The target is a 4'-phosphopantetheinyl transferase family protein from Kocuria, possibly a single domain of it: CEGLRAAAVARAGDVAGLGIDAEPHLPLPEEVVELTLTPPERRRLAKLHRAAPGVAWGRVVFSLKESVYKLWYPLRHEWLGFEEVDTMVLPDGAFTVELPRPLSAAGARVTTVRGRWTVTAGRVLTATVLEEP

The starting design is a 72-residue minibinder: MAKKKPSDKKAKSYILRDKDGDEYIAQAISEYGDDDDDDLIELVRKALSKLPDATPPPEEEEEVPAAPVLVQ

Modelled complex:
Amino acid sequence: CEGLRAAAVARAGDVAGLGIDAEPHLPLPEEVVELTLTPPERRRLAKLHRAAPGVAWGRVVFSLKESVYKLWYPLRHEWLGFEEVDTMVLPDGAFTVELPRPLSAAGARVTTVRGRWTVTAGRVLTATVLEEP
Amino acid sequence: MAKKKPSDKKAKSYILRDKDGDEYIAQAISEYGDDDDDDLIELVRKALSKLPDATPPPEEEEEVPAAPVLVQ
Repeated sequence: CEGLRAAAVARAGDVAGLGIDAEPHLPLPEEVVELTLTPPERRRLAKLHRAAPGVAWGRVVFSLKESVYKLWYPLRHEWLGFEEVDTMVLPDGAFTVELPRPLSAAGARVTTVRGRWTVTAGRVLTATVLEEP
Repeated sequence: MAKKKPSDKKAKSYILRDKDGDEYIAQAISEYGDDDDDDLIELVRKALSKLPDATPPPEEEEEVPAAPVLVQ
């Protein structure tokens, strides 16, 4: 029972939803890569890989998509497939995700969520937020 | 894995209110899912105490600082 623990907290007035994920920092098996990444995402990650080959970028995207689902499901109560979102990962620890259907935050329709990723102590950590307008 | 849930990690969500009446949302995870609530709540308190000092990379994302809250 001495595994990884992680938590994220945000002020309710700033954030309408929150999702987090933690993964081992290991490459994805190729079969999982095909299920996780769309062709445009694979092309974008190839550039990141050339710049920072020590990061398991496929795992980073896998984790952030899990974070997005953990935010999504309590709000929409429906499935969200990995192929239904489009992710943009930045080397500075930021990412954005374009959603296939909007979420509501304070009455506004939101189709983009934002988050942070990091690699530390052999783990990938991601957190995704739905911002209040 | 499209429909596969995250490995064996267990996530719990919390709504917190401090003495001043401010509300917070939190989520905590445990890799094996066998941590008790006291361990997870302690981790949430640690994350909460970091909010006033420097909202983690703020750009309107409210999360554990980029440095992870990996406490053993």

The site centers on a stretch of target running from Leu4 to Ala12. The binder's second strand lies alongside it, pairing through backbone hydrogen bonds, while its side chains reach across to target residues around Ile20. The binder's helix covers target Arg5 and Val9, and binder Lys9 meets target Glu23. All structures and binding effects here are model predictions, and experiments might show something different.

What do Thr55Pro, Pro56Ile and Glu61Val do to the starting binder? None of the original residues, two in a loop and one in the third strand, keeps steady contact with the target. Together the changes are predicted to stabilize the complex greatly, and this becomes the working design. The new residues also stay clear of the target, but the pose shifts: binder Gln27 gains a hydrogen bond to the backbone of target Leu18, and binder Tyr32 settles against target Arg5. The benefit is presumably indirect, perhaps through the binder's own shape.

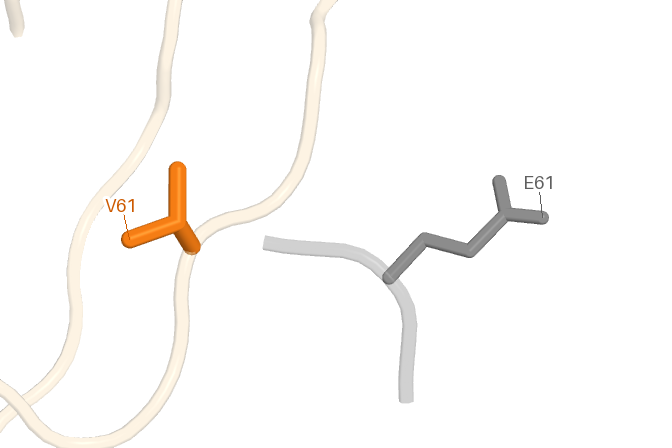
Glu61Val, with the old binder laid onto the new pose and no target residue near enough to draw; in the close-ups, old side chains are gray, new ones orange and target residues blue. The close-ups each come from a single predicted structure, whose polar contacts are dashed; the text counts only contacts that most of the models share.

How does the binder fare with Tyr24Leu, Glu31Asp and Tyr32Arg? Tyr24 lies against target Ala10 and hydrogen-bonds to Arg11. In the loop after that strand, Glu31 forms a salt bridge with target Arg123, and Tyr32 touches target Gly3 and Arg5. This design is far less likely to bind, by the model, and is dropped. It cannot be placed reliably on the target. Leucine cannot make tyrosine's side-chain hydrogen bond, aspartate has a shorter reach, and arginine may repel target Arg5, so any of them could be responsible.

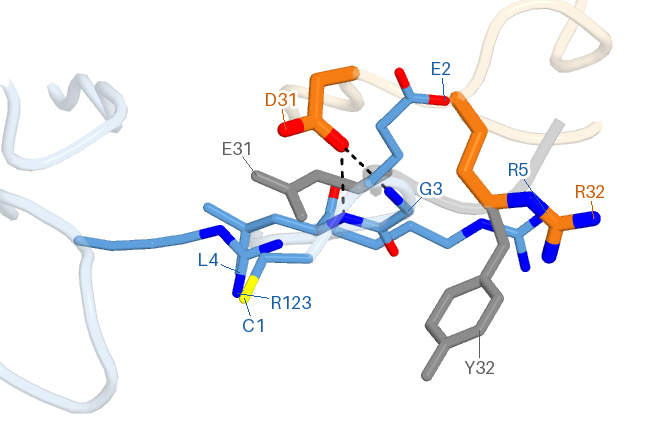
Glu31Asp and Tyr32Arg, with target Gly3, Leu4, Arg5 and Arg123.

What about Glu23Asp, Ala26Gly and Glu31Lys? Binder Glu23 pairs through its backbone with target Ala12, Ala26 rests on target Val9, and Glu31 holds target Leu4 and Arg123. The changes are predicted to destabilize the complex and are not kept. Asp23 preserves the pairing, but Gly26 only grazes the target, and Lys31 trades Arg123 for salt bridges with target Asp21 and Glu23. Those bridges evidently fall short of compensating, possibly because glycine removes a methyl group and loosens the strand.

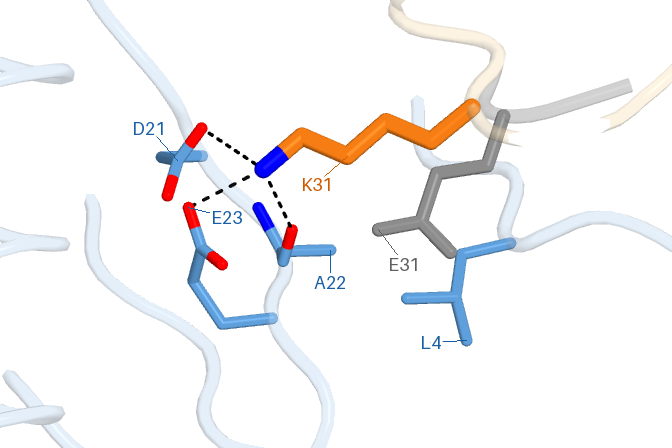
Glu31Lys, with target Leu4, Asp21, Ala22 and Glu23, and the old binder laid onto the new pose.

What happens with Lys3Tyr and Tyr24His? Lys3 has no lasting contact in the working design, whereas Tyr24 sits against target Ala10 and Arg11. By the model, binding becomes much less likely, and both changes are discarded. No dependable pose emerges. Histidine's smaller ring may not replace tyrosine's packing and reach, although the change at position 3 could contribute too.

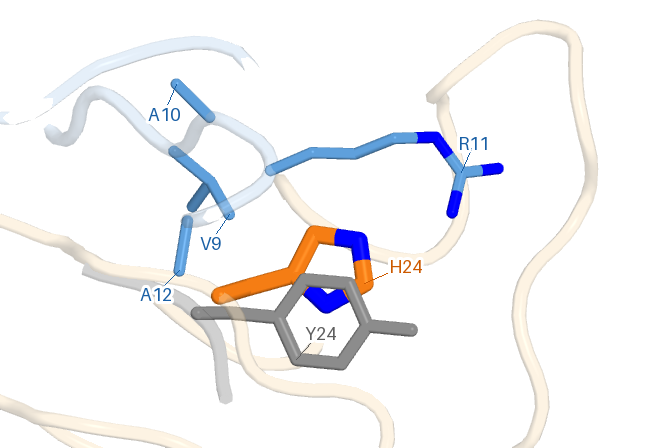
Tyr24His, with target Val9, Ala10, Arg11 and Ala12.

Where do Lys5Asn, Leu48Tyr and Gln72Asn lead? Lys5 has no steady partner, Leu48 in the helix touches target Val9, and the terminal Gln72 leans on target Trp79. The result is more likely to bind, by the model, and becomes the working design. Tyr48 keeps the Val9 contact, Asn72 brushes target Phe62, and Asn5 remains free. Binder Asp22 also gains a salt bridge with target Arg11. That bridge or the broader ring at 48 may help, but no single change can be credited.

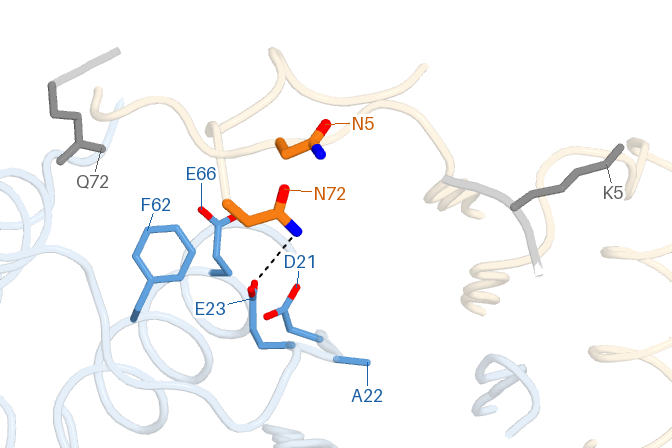
Gln72Asn and Lys5Asn, with target Asp21, Glu23, Phe62 and Glu66, and the old binder laid onto the new pose.

What comes of Ala2Ser, Lys9Glu and Leu16Pro? Ala2 just reaches target Phe82, and Leu16, in the first strand, has no steady contact. Lys9 forms salt bridges with target Asp21 and Glu23 and hydrogen-bonds to the backbone of Ala22. A large destabilization of the complex is predicted, so the working design stands. The binder's placement becomes uncertain. Glutamate would face an acidic patch, and proline, lacking a backbone NH, could disrupt the binder's sheet.

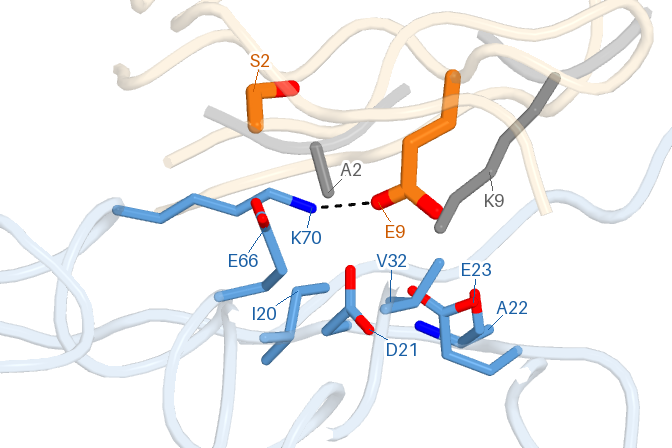
Lys9Glu and Ala2Ser, with target Asp21, Ala22, Glu23, Glu66 and Lys70.

How do Ser30Asp, Tyr32Asn and Leu70Gln play out? Ser30 skims target Leu4 and Arg5, Tyr32 lies on target Gly3 and Arg5, and Leu70 in the tail touches target Tyr69 and Trp79. The model makes this design far less likely to bind, and it is set aside. Asp30 reaches target Arg5 and Gln70 hydrogen-bonds to the backbone of target Leu80, but Asn32 hardly meets the target. Binder Lys9 also loses its bridge to target Asp21. Giving up the tyrosine ring and a greasy leucine plausibly costs more than the polar contacts return.

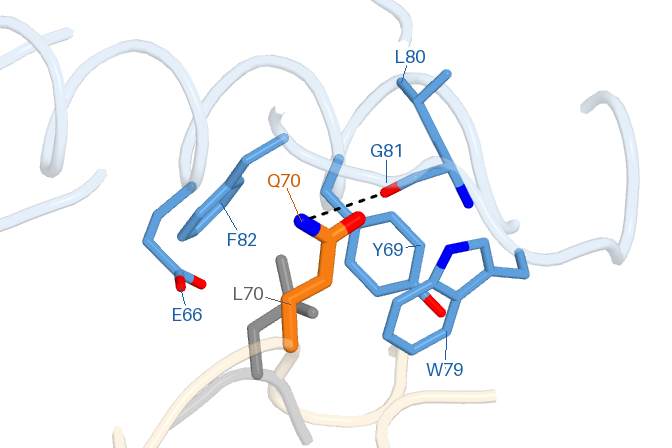
Leu70Gln, with target Tyr69, Trp79, Leu80 and Phe82.

What is the effect of Ala2Lys, Leu43Val and Asn72Gln? Ala2 and Asn72 lightly touch target Phe82 and Phe62 respectively, and Leu43 in the helix rests against target Arg5. The predicted stability of the complex is about the same, so the working design stays. Val43 touches target Arg5, Ala6 and Ala7, Lys2 grazes target Trp79, and Gln72 has no steady partner. Either hydrophobic side chain seems adequate at 43.

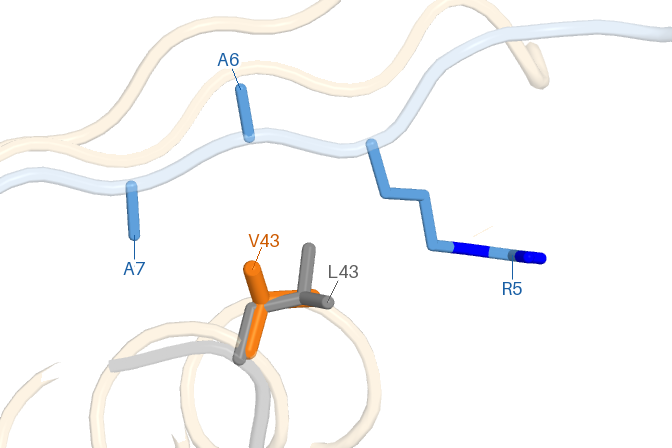
Leu43Val, with target Arg5, Ala6 and Ala7.

What follows from Glu23Lys and Arg45Lys? Binder Glu23 contributes a backbone hydrogen bond to target Ala12, while Arg45 in the helix has no regular contact. The pair is predicted to stabilize the complex and is carried forward. Lys23 keeps the backbone bond and adds packing against Ala12, and Lys45 stays off the interface. Lysine's long hydrocarbon stem may suit the small nonpolar alanine, though the two changes are not tested separately.

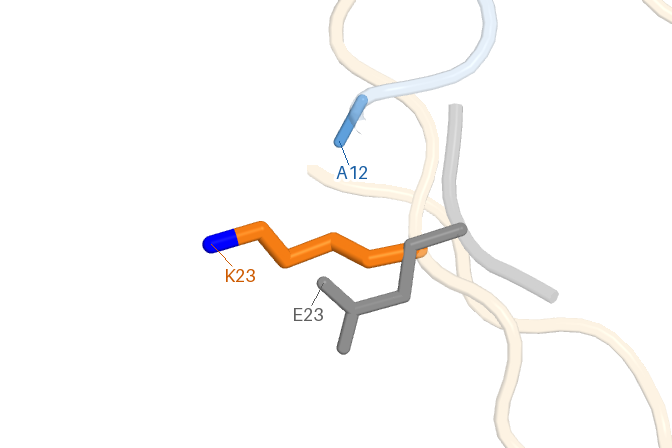
Glu23Lys, with target Ala12.

What if the binder takes Met1Pro, Val44Phe and Ala67Phe? Met1 brushes target Glu66, Val44 in the helix lightly touches target Ala7 and Val9, and Ala67 sits against target Tyr69 and Tyr73. Binding is far less likely, by the model, and none of these is kept. No trustworthy complex is found. Phenylalanine at 44 might crowd the space between the helix and the paired strands, but without a pose that is a guess.

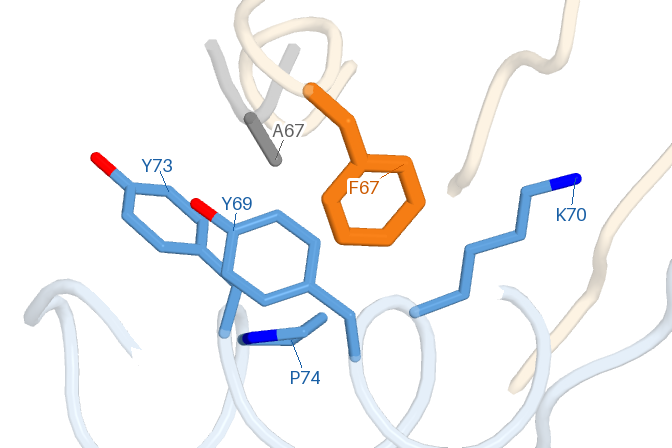
Ala67Phe, with target Tyr69, Lys70, Tyr73 and Pro74.

How about Lys9Arg, Lys23Glu and Ile29Val? Lys9 bridges target Asp21 and Glu23, Lys23 rests on target Ala12, and Ile29 pairs with target Ala6 while touching Ile20 and Asp21. These changes are predicted to destabilize the complex severely and are dropped. Val29 retains those contacts, but Arg9 loses the bridges and merely grazes target Lys70, and binder Glu23 keeps only its backbone bond. Positive charge alone seems insufficient at 9, perhaps because arginine's broad tip fits poorly. Undoing the earlier change at 23 may add to the loss.

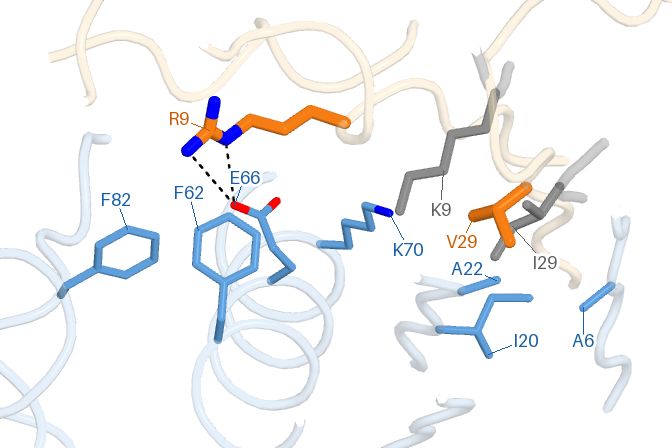
Ile29Val and Lys9Arg, with target Ala6, Ile20, Ala22 and Lys70.

What do Ala11Glu, Ala66Pro and Val69Ile bring? Ala11 in the first strand just reaches target Lys70. In the tail, Ala66 skims target Tyr73 and Val69 has no steady contact. By the model, this version is more likely to bind, and it takes over as the working design. Glu11 forms a salt bridge with target Lys70, despite lying near the like-charged target Asp21. Pro66 and Ile69 make no lasting contacts, but binder Pro68 gains a backbone hydrogen bond to target Tyr69. The bridge and a stiffer tail are both plausible contributors.

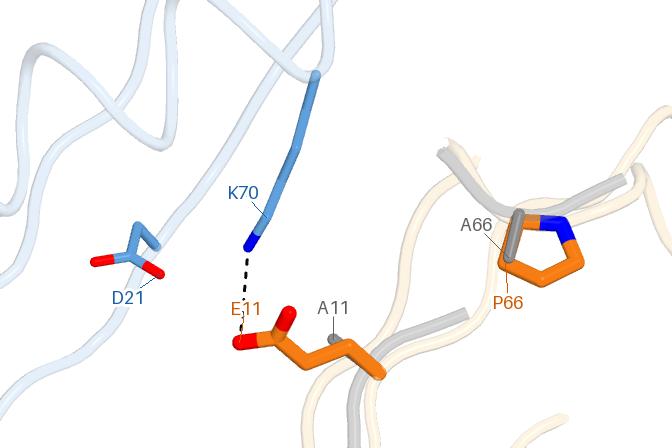
Ala11Glu and Ala66Pro, with target Asp21 and Lys70.

Where does the binder end up with Asn5Lys, Leu43Val and Asn72Gln? Asn5 now touches target Pro29, Leu43 still meets target Arg5, and Asn72 is free. The design is about as likely to bind as before, by the model, and is not adopted. Lys5 lets go of Pro29, Gln72 stays free, and Val43 again extends to target Ala6 and Ala7. Since the changes at 5 and 72 are reversions, Tyr48 looks like the likelier source of the earlier gain they shared.

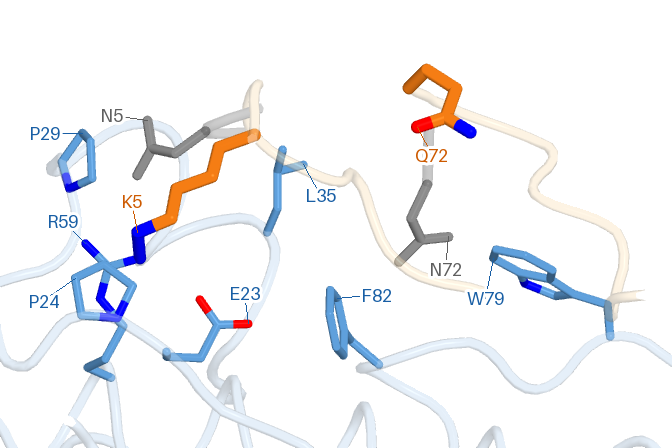
Asn5Lys and Asn72Gln, with target Glu23, Pro29, Trp79 and Phe82.

What results from Lys4Ile and Ala67Tyr? Lys4 has no steady partner, and Ala67 lies against target Tyr69 and Tyr73. Predicted stability hardly moves, leaving the working design in place. Ile4 finds target Glu2 and Gly3, while Tyr67 touches target Lys70 and Tyr73. A ring evidently can fit at 67, so bulk there is unlikely to explain the earlier phenylalanine design by itself.

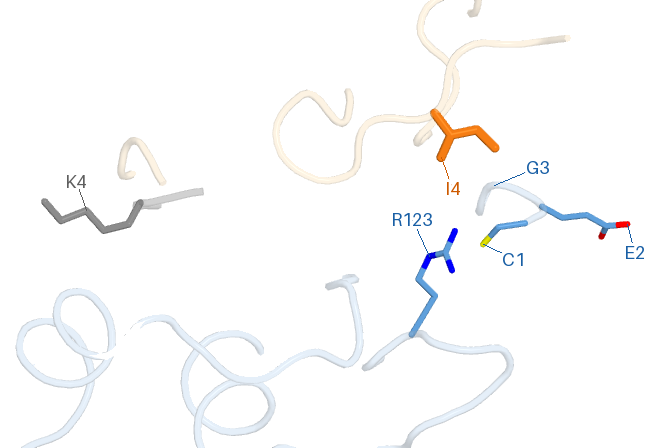
Lys4Ile, with target Cys1, Glu2, Gly3 and Arg123, and the old binder laid onto the new pose.

How does the complex respond to Glu11Tyr, Tyr24Phe and Leu51Tyr? Glu11 bridges target Lys70, Tyr24 covers target Val9 to Arg11 and hydrogen-bonds to Arg11, and Leu51, just past the helix, grazes target Val9. The prediction is a less stable complex, and the changes are left behind. Tyr11 touches Lys70 without a salt bridge, and Phe24 keeps the packing but loses the hydrogen bond. Tyr51 adds hydrogen bonds to target Arg11 and Asp14, while binder Met1 loses contact with target Lys65, Tyr69 and Leu80. The losses apparently outweigh what Tyr51 adds.

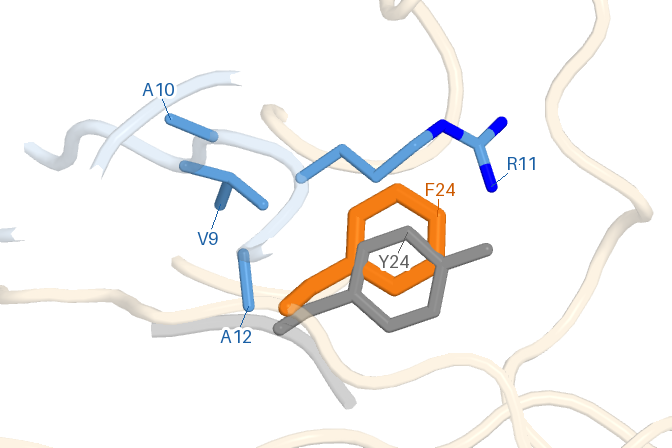
Tyr24Phe, with target Val9, Ala10, Arg11 and Ala12.

What happens with Lys9Arg, Ile29Glu and Tyr48Leu? Lys9 holds target Asp21 and Glu23, Ile29 lies over target Ile20 to Ala22, and Tyr48 rests on target Val9. The model finds the design much less likely to bind, and it is not kept. Leu48 still touches Val9, but Arg9 again forms no salt bridges, keeping only the bond to the backbone of target Ala22. Glu29 bridges target Lys70, yet gives up isoleucine's packing and sits near target Asp21. Replacing a hydrophobic contact with an acid beside another acid probably compounds the loss at 9.

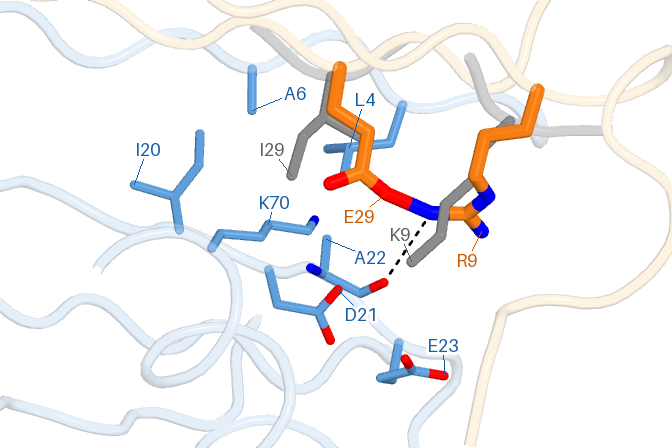
Ile29Glu and Lys9Arg, with target Ile20, Asp21, Ala22, Glu23 and Lys70.

The best design overall is the one that introduced Ala11Glu, Ala66Pro and Val69Ile. It also carries Thr55Pro, Pro56Ile, Glu61Val, Lys5Asn, Leu48Tyr, Gln72Asn, Glu23Lys and Arg45Lys. By the model, it is far more likely to bind than the starting design, and its interface is predicted with confidence.

Its sequence is: MAKKNPSDKKEKSYILRDKDGDKYIAQAISEYGDDDDDDLIELVKKAYSKLPDAPIPPEEVEEVPPAPILVN

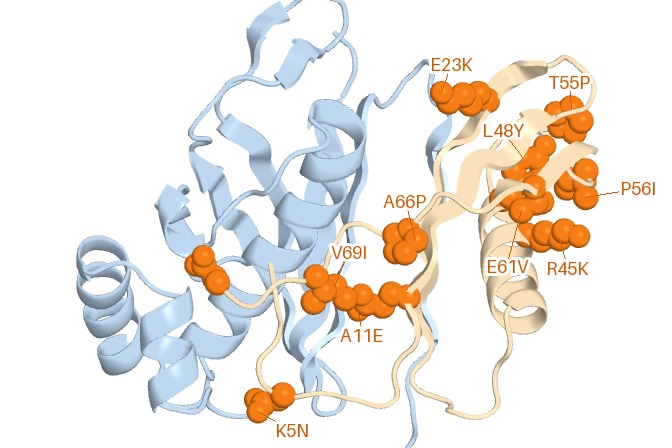
The whole final complex, with the target pale blue, the binder pale orange and the side chains that differ from the start as orange spheres.

The predictions favor a binder that pairs its backbone with target Leu4 to Ala12 through positions 23, 25, 27, 29 and 31. Along that stretch they favor lysine at 23, tyrosine at 24 for both its ring and its hydroxyl, alanine at 26 against target Val9, and a hydrophobic side chain at 29 over target Ile20. Glu31 beside target Arg123 and Tyr32 beside target Arg5 secure the far end. Binder Lys9 suits the target's acidic Asp21 and Glu23, and binder Glu11 suits target Lys70. The helix accepts leucine or valine at 43 and appears to prefer tyrosine at 48, while the tail offers Leu70 to target Trp79.

Because the changes come in groups, the cautions for individual positions are inferences. The predictions disfavor replacing Lys9, even with arginine, giving up either Tyr24 or Tyr32, shortening or reversing the charge of Glu31, placing an acid at 29, and putting glycine or proline into the first two strands. They also suggest that extra contacts need not mean better predicted binding, and that residues away from the target can matter a great deal.